The target is the copper homeostasis periplasmic binding protein CopC from an unclassified Brevundimonas.

Target sequence: MVDFTRAAPSVISAAILVATATPAFAHATLVRSNPTKDTTVAPMQRVQLTFSAHVETRFSTVQVVSASGRTVAGESAVGSDNRTLTATLTRPLAPGAYRVEWRIVSADGHRMQGDYGFTVR

Starting minibinder sequence: QNYSREQMRSLIKEIQEFLQRMHEFYEEHLANPPPGDEEAKAAEKLYRKMNETLLERLIMLQEMLEQQ

The predicted pose of the binder on its target:
């Protein structure tokens, strides 16, 4: 518990007795993806992104976009671990180039987004 | 009523810090109410509702800031 009292007026207005833990940043970063960025994979129906921290279900999405710019039909959901965002597509992906586009909100309200490409053979 | 960009950024930071503390408190005290404890279940539900509302408003503020 250190030096919390040096904070700006916003800390005072929050009336904070809240002990400062070492900030376990709720900034979620992409730790793993399936398919992996810039790889060529067999036809598949599921794209999974694993993040370093809690991802809020209501405010987080992932979608797959074809080379023509069309969003591939599917549903996305955050898994029971609150860290894995999965897009489950209605059909296996046909051969071609694709992009994964994702947006997430961490438990403390930080927004992150990114995208990457992969190829289906 | 008409906030400056600096005031909006400061408010967003305050809300985010509050949400982080709320999340830690929730995980430690509220996330797993005992079966049959209706007061604990109601507290967990109330917290989730409040948290979702605050997140919605925070996201709206962040989007407003980006539109400027």

All structures and binding effects described here are predicted by computation, and none has been measured.

The first variant combines Asn51→Asp and Glu56→Asp in binder helix 2. Asn51 grazes target Glu56, while binder Glu56 forms a salt bridge with target Arg58 and rests against target Phe59. Predicted recognition is poorer than in the starting design, which remains the reference. The variant cannot be placed reliably. Asp51 may repel target Glu56, and the shorter Asp56 may reach the arginine less easily.

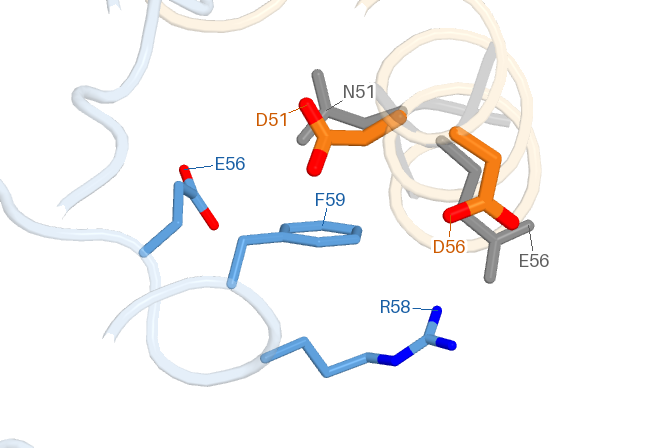
Glu56→Asp and Asn51→Asp on the earlier pose, with old side chains gray, new ones orange, and target Glu56, Arg58 and Phe59 blue. Throughout, dashed lines are the polar contacts of just the one model drawn; the description keeps to bonds found in a majority of the models.

Ile59→Val shortens a helix 2 side chain that contacts target Phe59 and Val105. The replacement is predicted to impair binding and is dropped. No dependable pose emerges, but in this setting valine may be too small to span both hydrophobic partners.

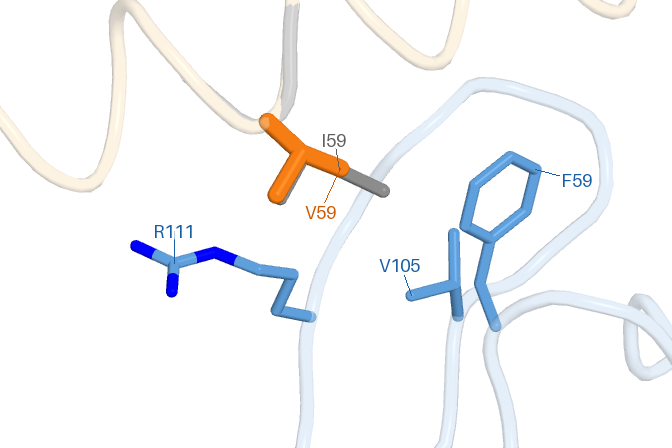
Ile59→Val on the earlier pose, with target Phe59, Val105 and Arg111.

Leu55→Asn replaces a helix 2 residue lying against target Glu56 and Phe59. The computed outcome is negative for binding, and leucine stays. The new contacts are uncertain, although a polar amide plausibly covers the aromatic ring less well than leucine.

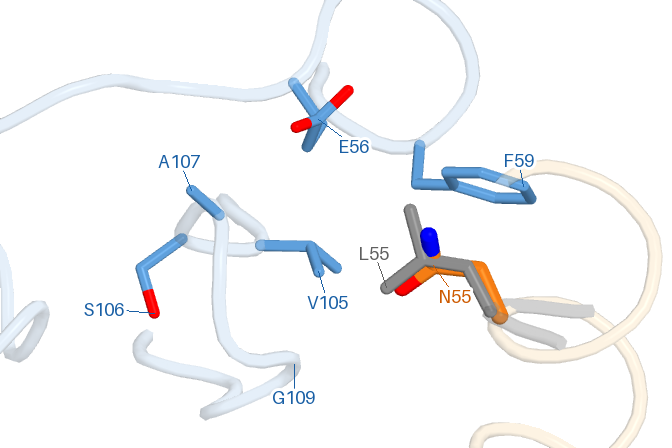
Leu55→Asn on the earlier pose, near target Glu56, Phe59 and Val105.

Leu19→Trp and Arg21→Asn in helix 1 accompany Glu63→Asn in helix 2. Leu19 rests on target Asp108, while Arg21 and Glu63 graze target Val18 and Arg111, respectively. Adding these replacements is expected to weaken binding, and none is kept. The pose is unresolved. Bulky tryptophan might crowd the target's Asp108 loop, but its effect is not isolated.

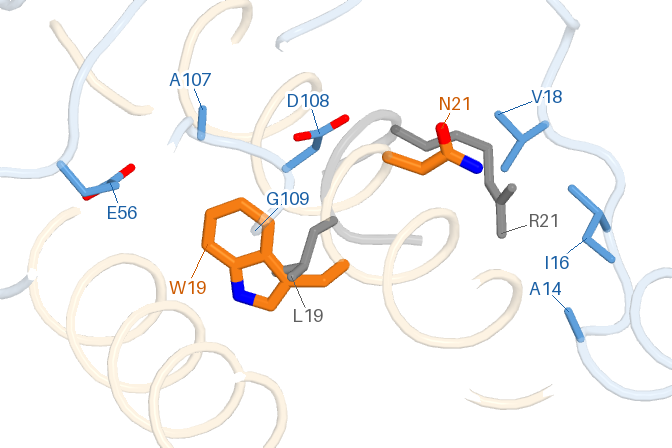
Arg21→Asn and Leu19→Trp on the earlier pose, near target Val18 and Asp108.

Glu52→Arg reverses the charge of a helix 2 residue that pairs with target Arg58. Predicted recognition is poorer than in the reference, so glutamate stays. Although the placement is unreliable, exchanging a salt bridge for repulsion between arginines is a likely cause.

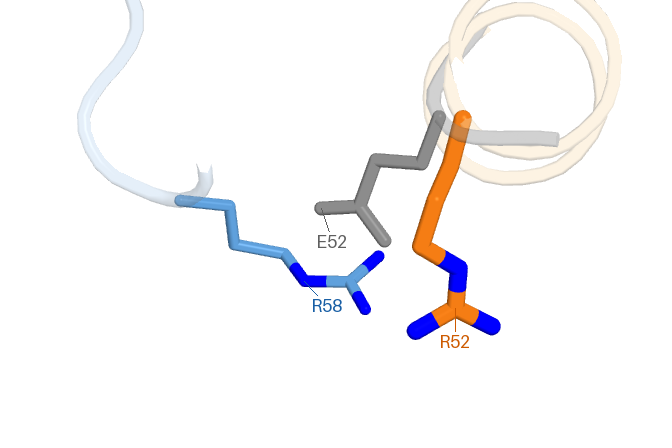
Glu52→Arg on the earlier pose, with target Arg58.

Gln20→Gly removes a helix 1 side chain that leans on target Asp108. It is predicted to improve binding, and this variant becomes the reference. Gly20 only brushes target Ala24 and Asp108, but binder Arg21 gains a hydrogen bond to the backbone of target Val18, and binder Glu24 meets target Ala24. Removing bulk may let neighboring residues settle closer.

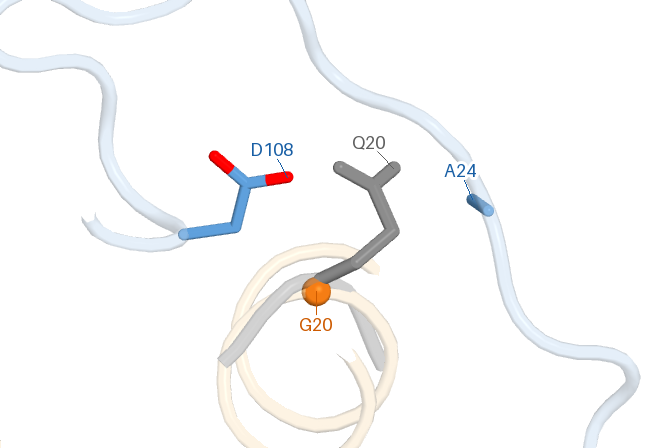
Gln20→Gly with target Ala24 and Asp108, the old binder overlaid on the new pose.

His23→Phe in helix 1 is paired with Asn51→Lys. His23 contacts target His54 and Ala107, and Asn51 scarcely reaches target Glu56. The computed outcome is positive for binding, and both enter the reference. Phe23 keeps the histidine's partners and adds target Phe25, while Lys51 lies along target Glu56 and forms a salt bridge with it. Aromatic packing, charge pairing or both may outweigh the losses elsewhere: binder Glu24 and Ile59 leave target Ala24 and Val105, respectively, and binder Gln62 loses its hydrogen bond to the target Gly109 backbone.

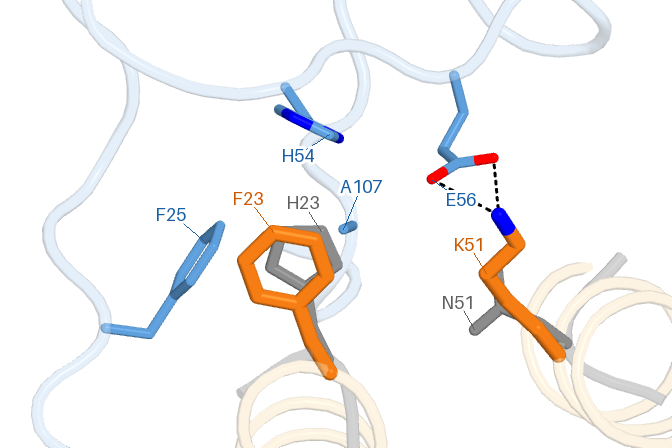
His23→Phe and Asn51→Lys with target Phe25, His54, Glu56 and Ala107.

Gln16→Ser and Gly20→Leu both alter helix 1. Gln16 hydrogen-bonds to the target Gly109 backbone and contacts target His110, while Gly20 brushes target Asp108. Adding the pair is expected to weaken binding, and the reference stands. The binder shifts, Ser16 bonds to the target Asp108 backbone, and Leu20 makes little contact. Binder Gln62 regains its bond to target Gly109, which may not compensate for losing the Gln16 interactions.

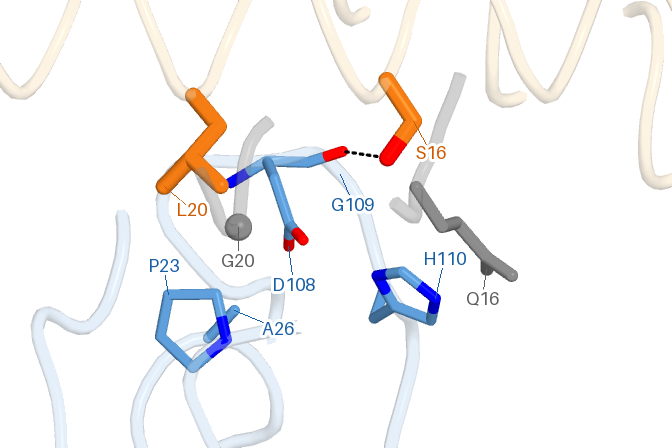
Gln16→Ser and Gly20→Leu near target Asp108, Gly109 and His110.

Met50→Asn changes a helix 2 residue without persistent target contact. Predicted recognition is about equal to that of the reference, which is retained. The pose moves, but Asn50 also finds no lasting partner, suggesting that this position contributes little.

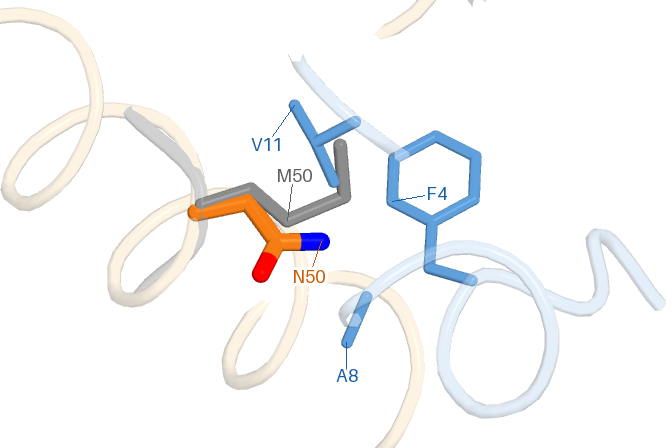
Met50→Asn with target Phe4, Ala8 and Val11, the old binder overlaid on the new pose.

Gln62→Lys replaces a helix 2 residue that lies against target Arg111 and hydrogen-bonds to it. The replacement is predicted to impair binding severely and is discarded. Lys62 bonds to the target Gly109 backbone and still touches Arg111, but the two positive charges now lie close together and probably repel.

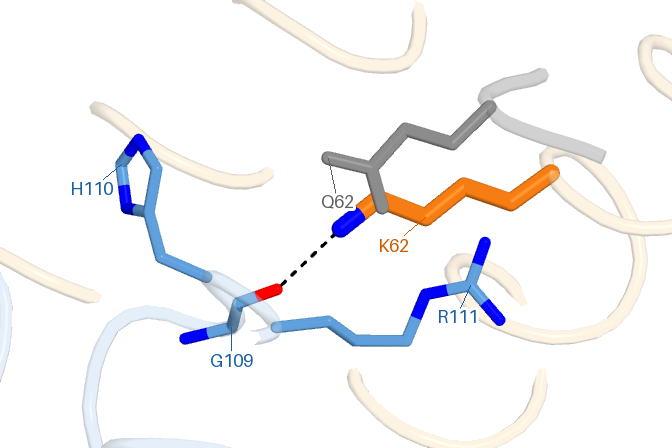
Gln62→Lys with target Gly109, His110 and Arg111.

Ile59→Val is applied to the current reference, where isoleucine contacts only target Phe59. The computed outcome is essentially flat for binding, and isoleucine stays. Valine preserves that contact, so shortening may cost little once target Val105 is no longer engaged.

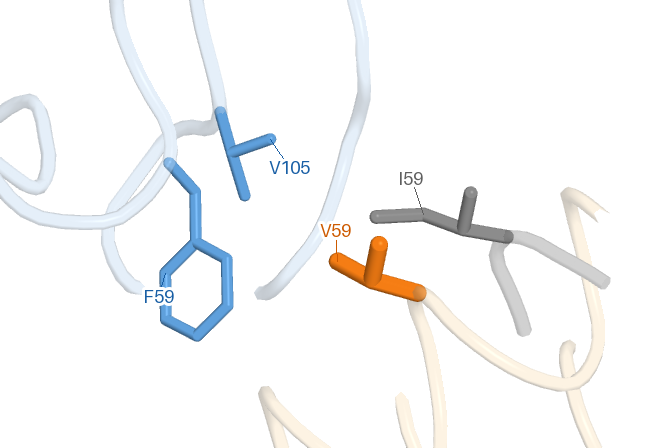
Ile59→Val with target Phe59 and Val105.

Phe23→Arg and Leu55→His alter both helices. Phe23 sits against target Phe25, His54 and Ala107, and Leu55 against target Glu56 and Phe59. Adding them is expected to make binding much weaker, and neither is kept. No reliable pose is found. Polar groups probably suit these packing sites poorly, although the two effects cannot be separated.

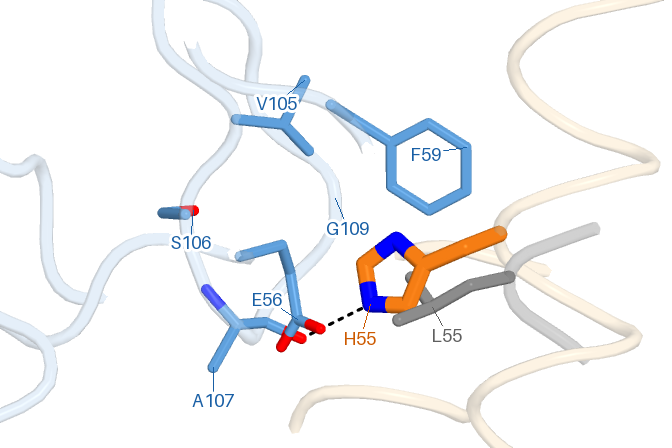
Leu55→His near target Glu56, Phe59 and Val105.

Glu63→Tyr changes a residue with no stable target partner. Predicted recognition roughly matches that of the reference, which stands. Tyr63 likewise stays unengaged, which may explain the result, and a new contact between binder Phe25 and target Val18 brings no evident benefit.

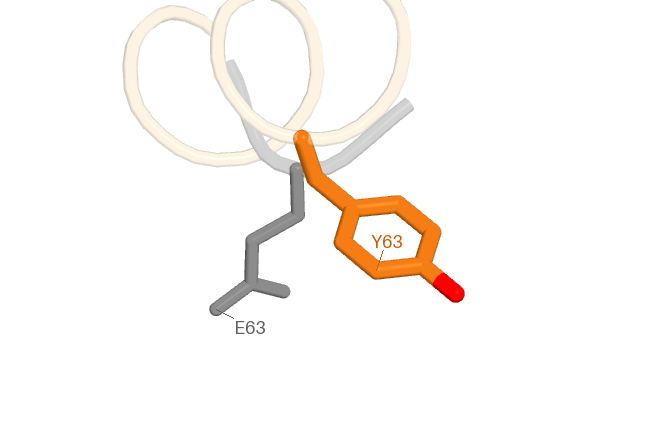
Glu63→Tyr, with no target residue near enough to draw.

Arg21→Trp accompanies Ala43→Met in helix 2. Arg21 bonds to the target Val18 backbone and touches target Val18 and Ala21, whereas Ala43 has no lasting contact. The pair is predicted to make little difference to binding and is not adopted. The binder shifts, and neither new residue steadily engages the target, suggesting that the Arg21 contacts are dispensable.

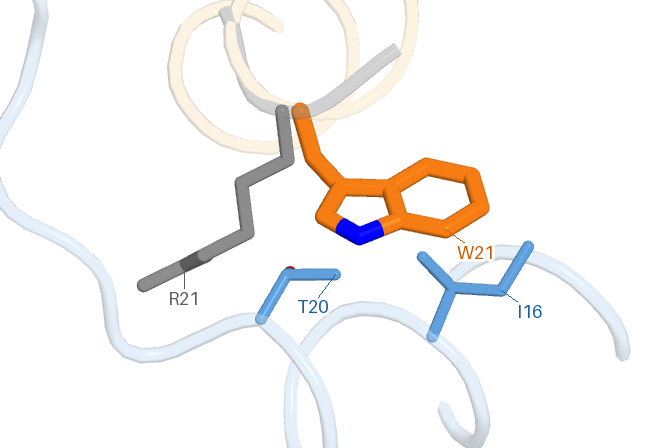
Arg21→Trp with target Ile16 and Thr20, the old binder overlaid on the new pose.

Phe23→Thr removes the ring that meets target Phe25, His54 and Ala107. The computed outcome is strongly negative for binding, so phenylalanine stays. Thr23 reaches only Ala107. Binder Lys51 transfers its packing from target Glu56 to Ala107, and binder Gln62 loses its hydrogen bond to target Arg111. Threonine appears too small to fill the site.

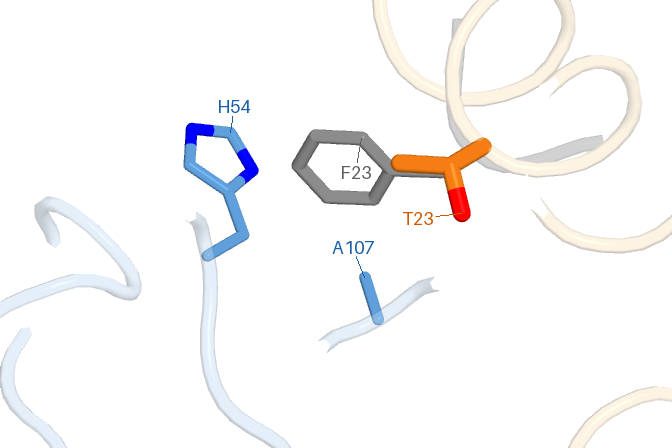
Phe23→Thr with target His54 and Ala107, the old binder overlaid on the new pose.

Gln62→Leu, Glu63→Asp and Glu66→Asp cluster near the end of helix 2. Gln62 packs against and hydrogen-bonds to target Arg111, Glu66 forms a salt bridge with it, and Glu63 lacks a steady partner. Adding all three is expected to tighten binding, and they enter the reference. Leu62 lies against target Arg111, both aspartates form salt bridges with it, and binder Glu52 gains packing against target Arg58. A nonpolar surface with nearby acids plausibly suits both the stem and charged tip of arginine, but no single replacement can be credited.

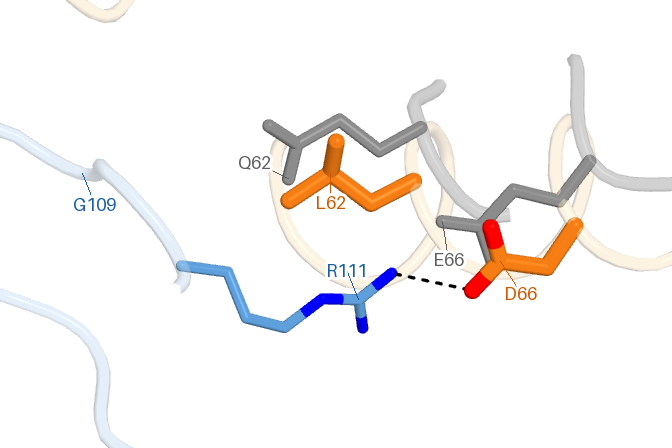
Gln62→Leu and Glu66→Asp with target Gly109 and Arg111.

Arg21→Met, Glu24→Tyr and Glu52→Trp are combined. Arg21 and Glu24 touch target Ala19 and Pro23, respectively, while Glu52 packs and pairs with target Arg58. Predicted recognition is far poorer than in the reference, which is retained. In a shifted pose, Met21 keeps target Ala19, Tyr24 meets target Val18, and Trp52 contacts target Arg58 without a salt bridge. Binder Glu56 also loses its packing there. Disruption around that arginine is a plausible cause, consistent with Glu52→Arg, though the other replacements may contribute.

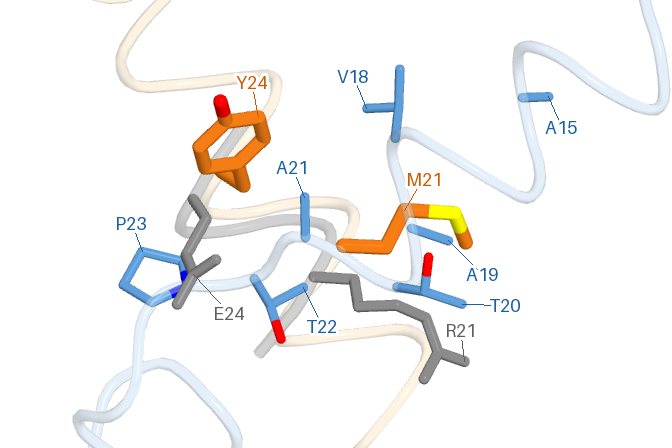
Arg21→Met and Glu24→Tyr near target Val18, Ala19 and Pro23.

Ile59→Val is introduced into the reference carrying Leu62, Asp63 and Asp66, where isoleucine contacts target Phe59. Here it is predicted to improve binding and is kept. Valine retains that contact, the pose shifts, and binder Phe25 leaves target Ala14. These contacts do not explain the gain, and the differing outcomes of this replacement suggest a dependence on its surroundings.

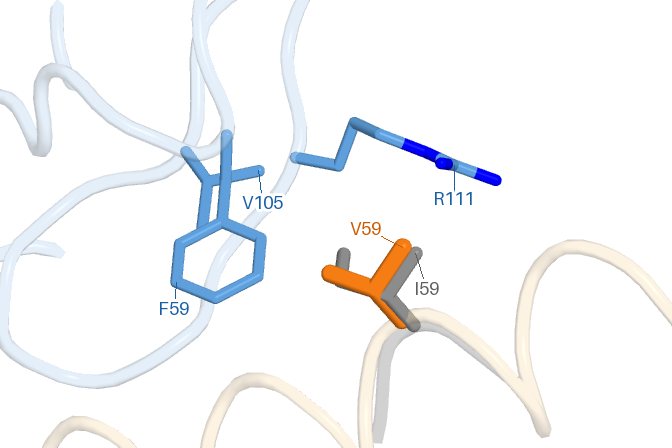
Ile59→Val with target Phe59, Val105 and Arg111.

This last variant is the best overall, with a confidently modelled interface and far better predicted binding than the starting design. It carries Gln20→Gly, His23→Phe, Asn51→Lys, Ile59→Val, Gln62→Leu, Glu63→Asp and Glu66→Asp.

Final sequence: QNYSREQMRSLIKEIQEFLGRMFEFYEEHLANPPPGDEEAKAAEKLYRKMKETLLERLVMLLDMLDQQ

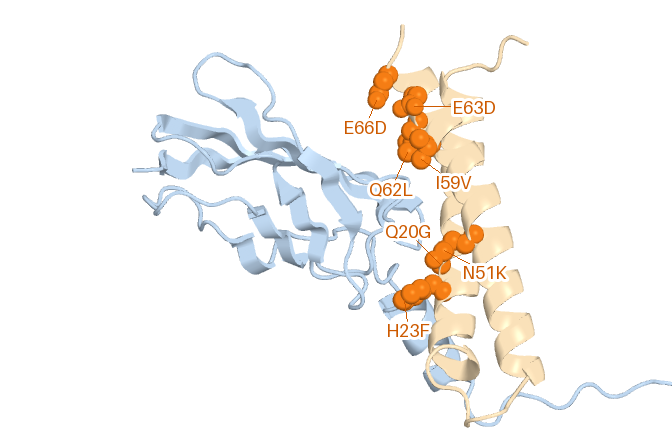
The final complex, with the target pale blue, the binder pale orange and side chains that differ from the start as orange spheres.

On binder helix 1, the predictions favor an aromatic Phe23 against target Phe25, His54 and Ala107. Binder Gln16 and Leu19 cover the target stretch from Asp108 to His110, with glycine preferred at position 20. On helix 2, they favor nonpolar Leu55 and Val59 against target Phe59, although the choice between valine and isoleucine at 59 depends on context. Binder Leu58 and Leu62 extend this surface over target Gly109 and Arg111.

Complementary charges complete the modelled interface: binder Lys51 pairs with target Glu56, binder Glu52 and Glu56 with target Arg58, and binder Asp63 and Asp66 with target Arg111, with Asp66 also reaching target Arg103. Binder positions 21, 43 and 50 appear to matter little. The predictions disfavor positive charge at 52 or 62, a small polar residue at 23, and polar replacements for Leu55.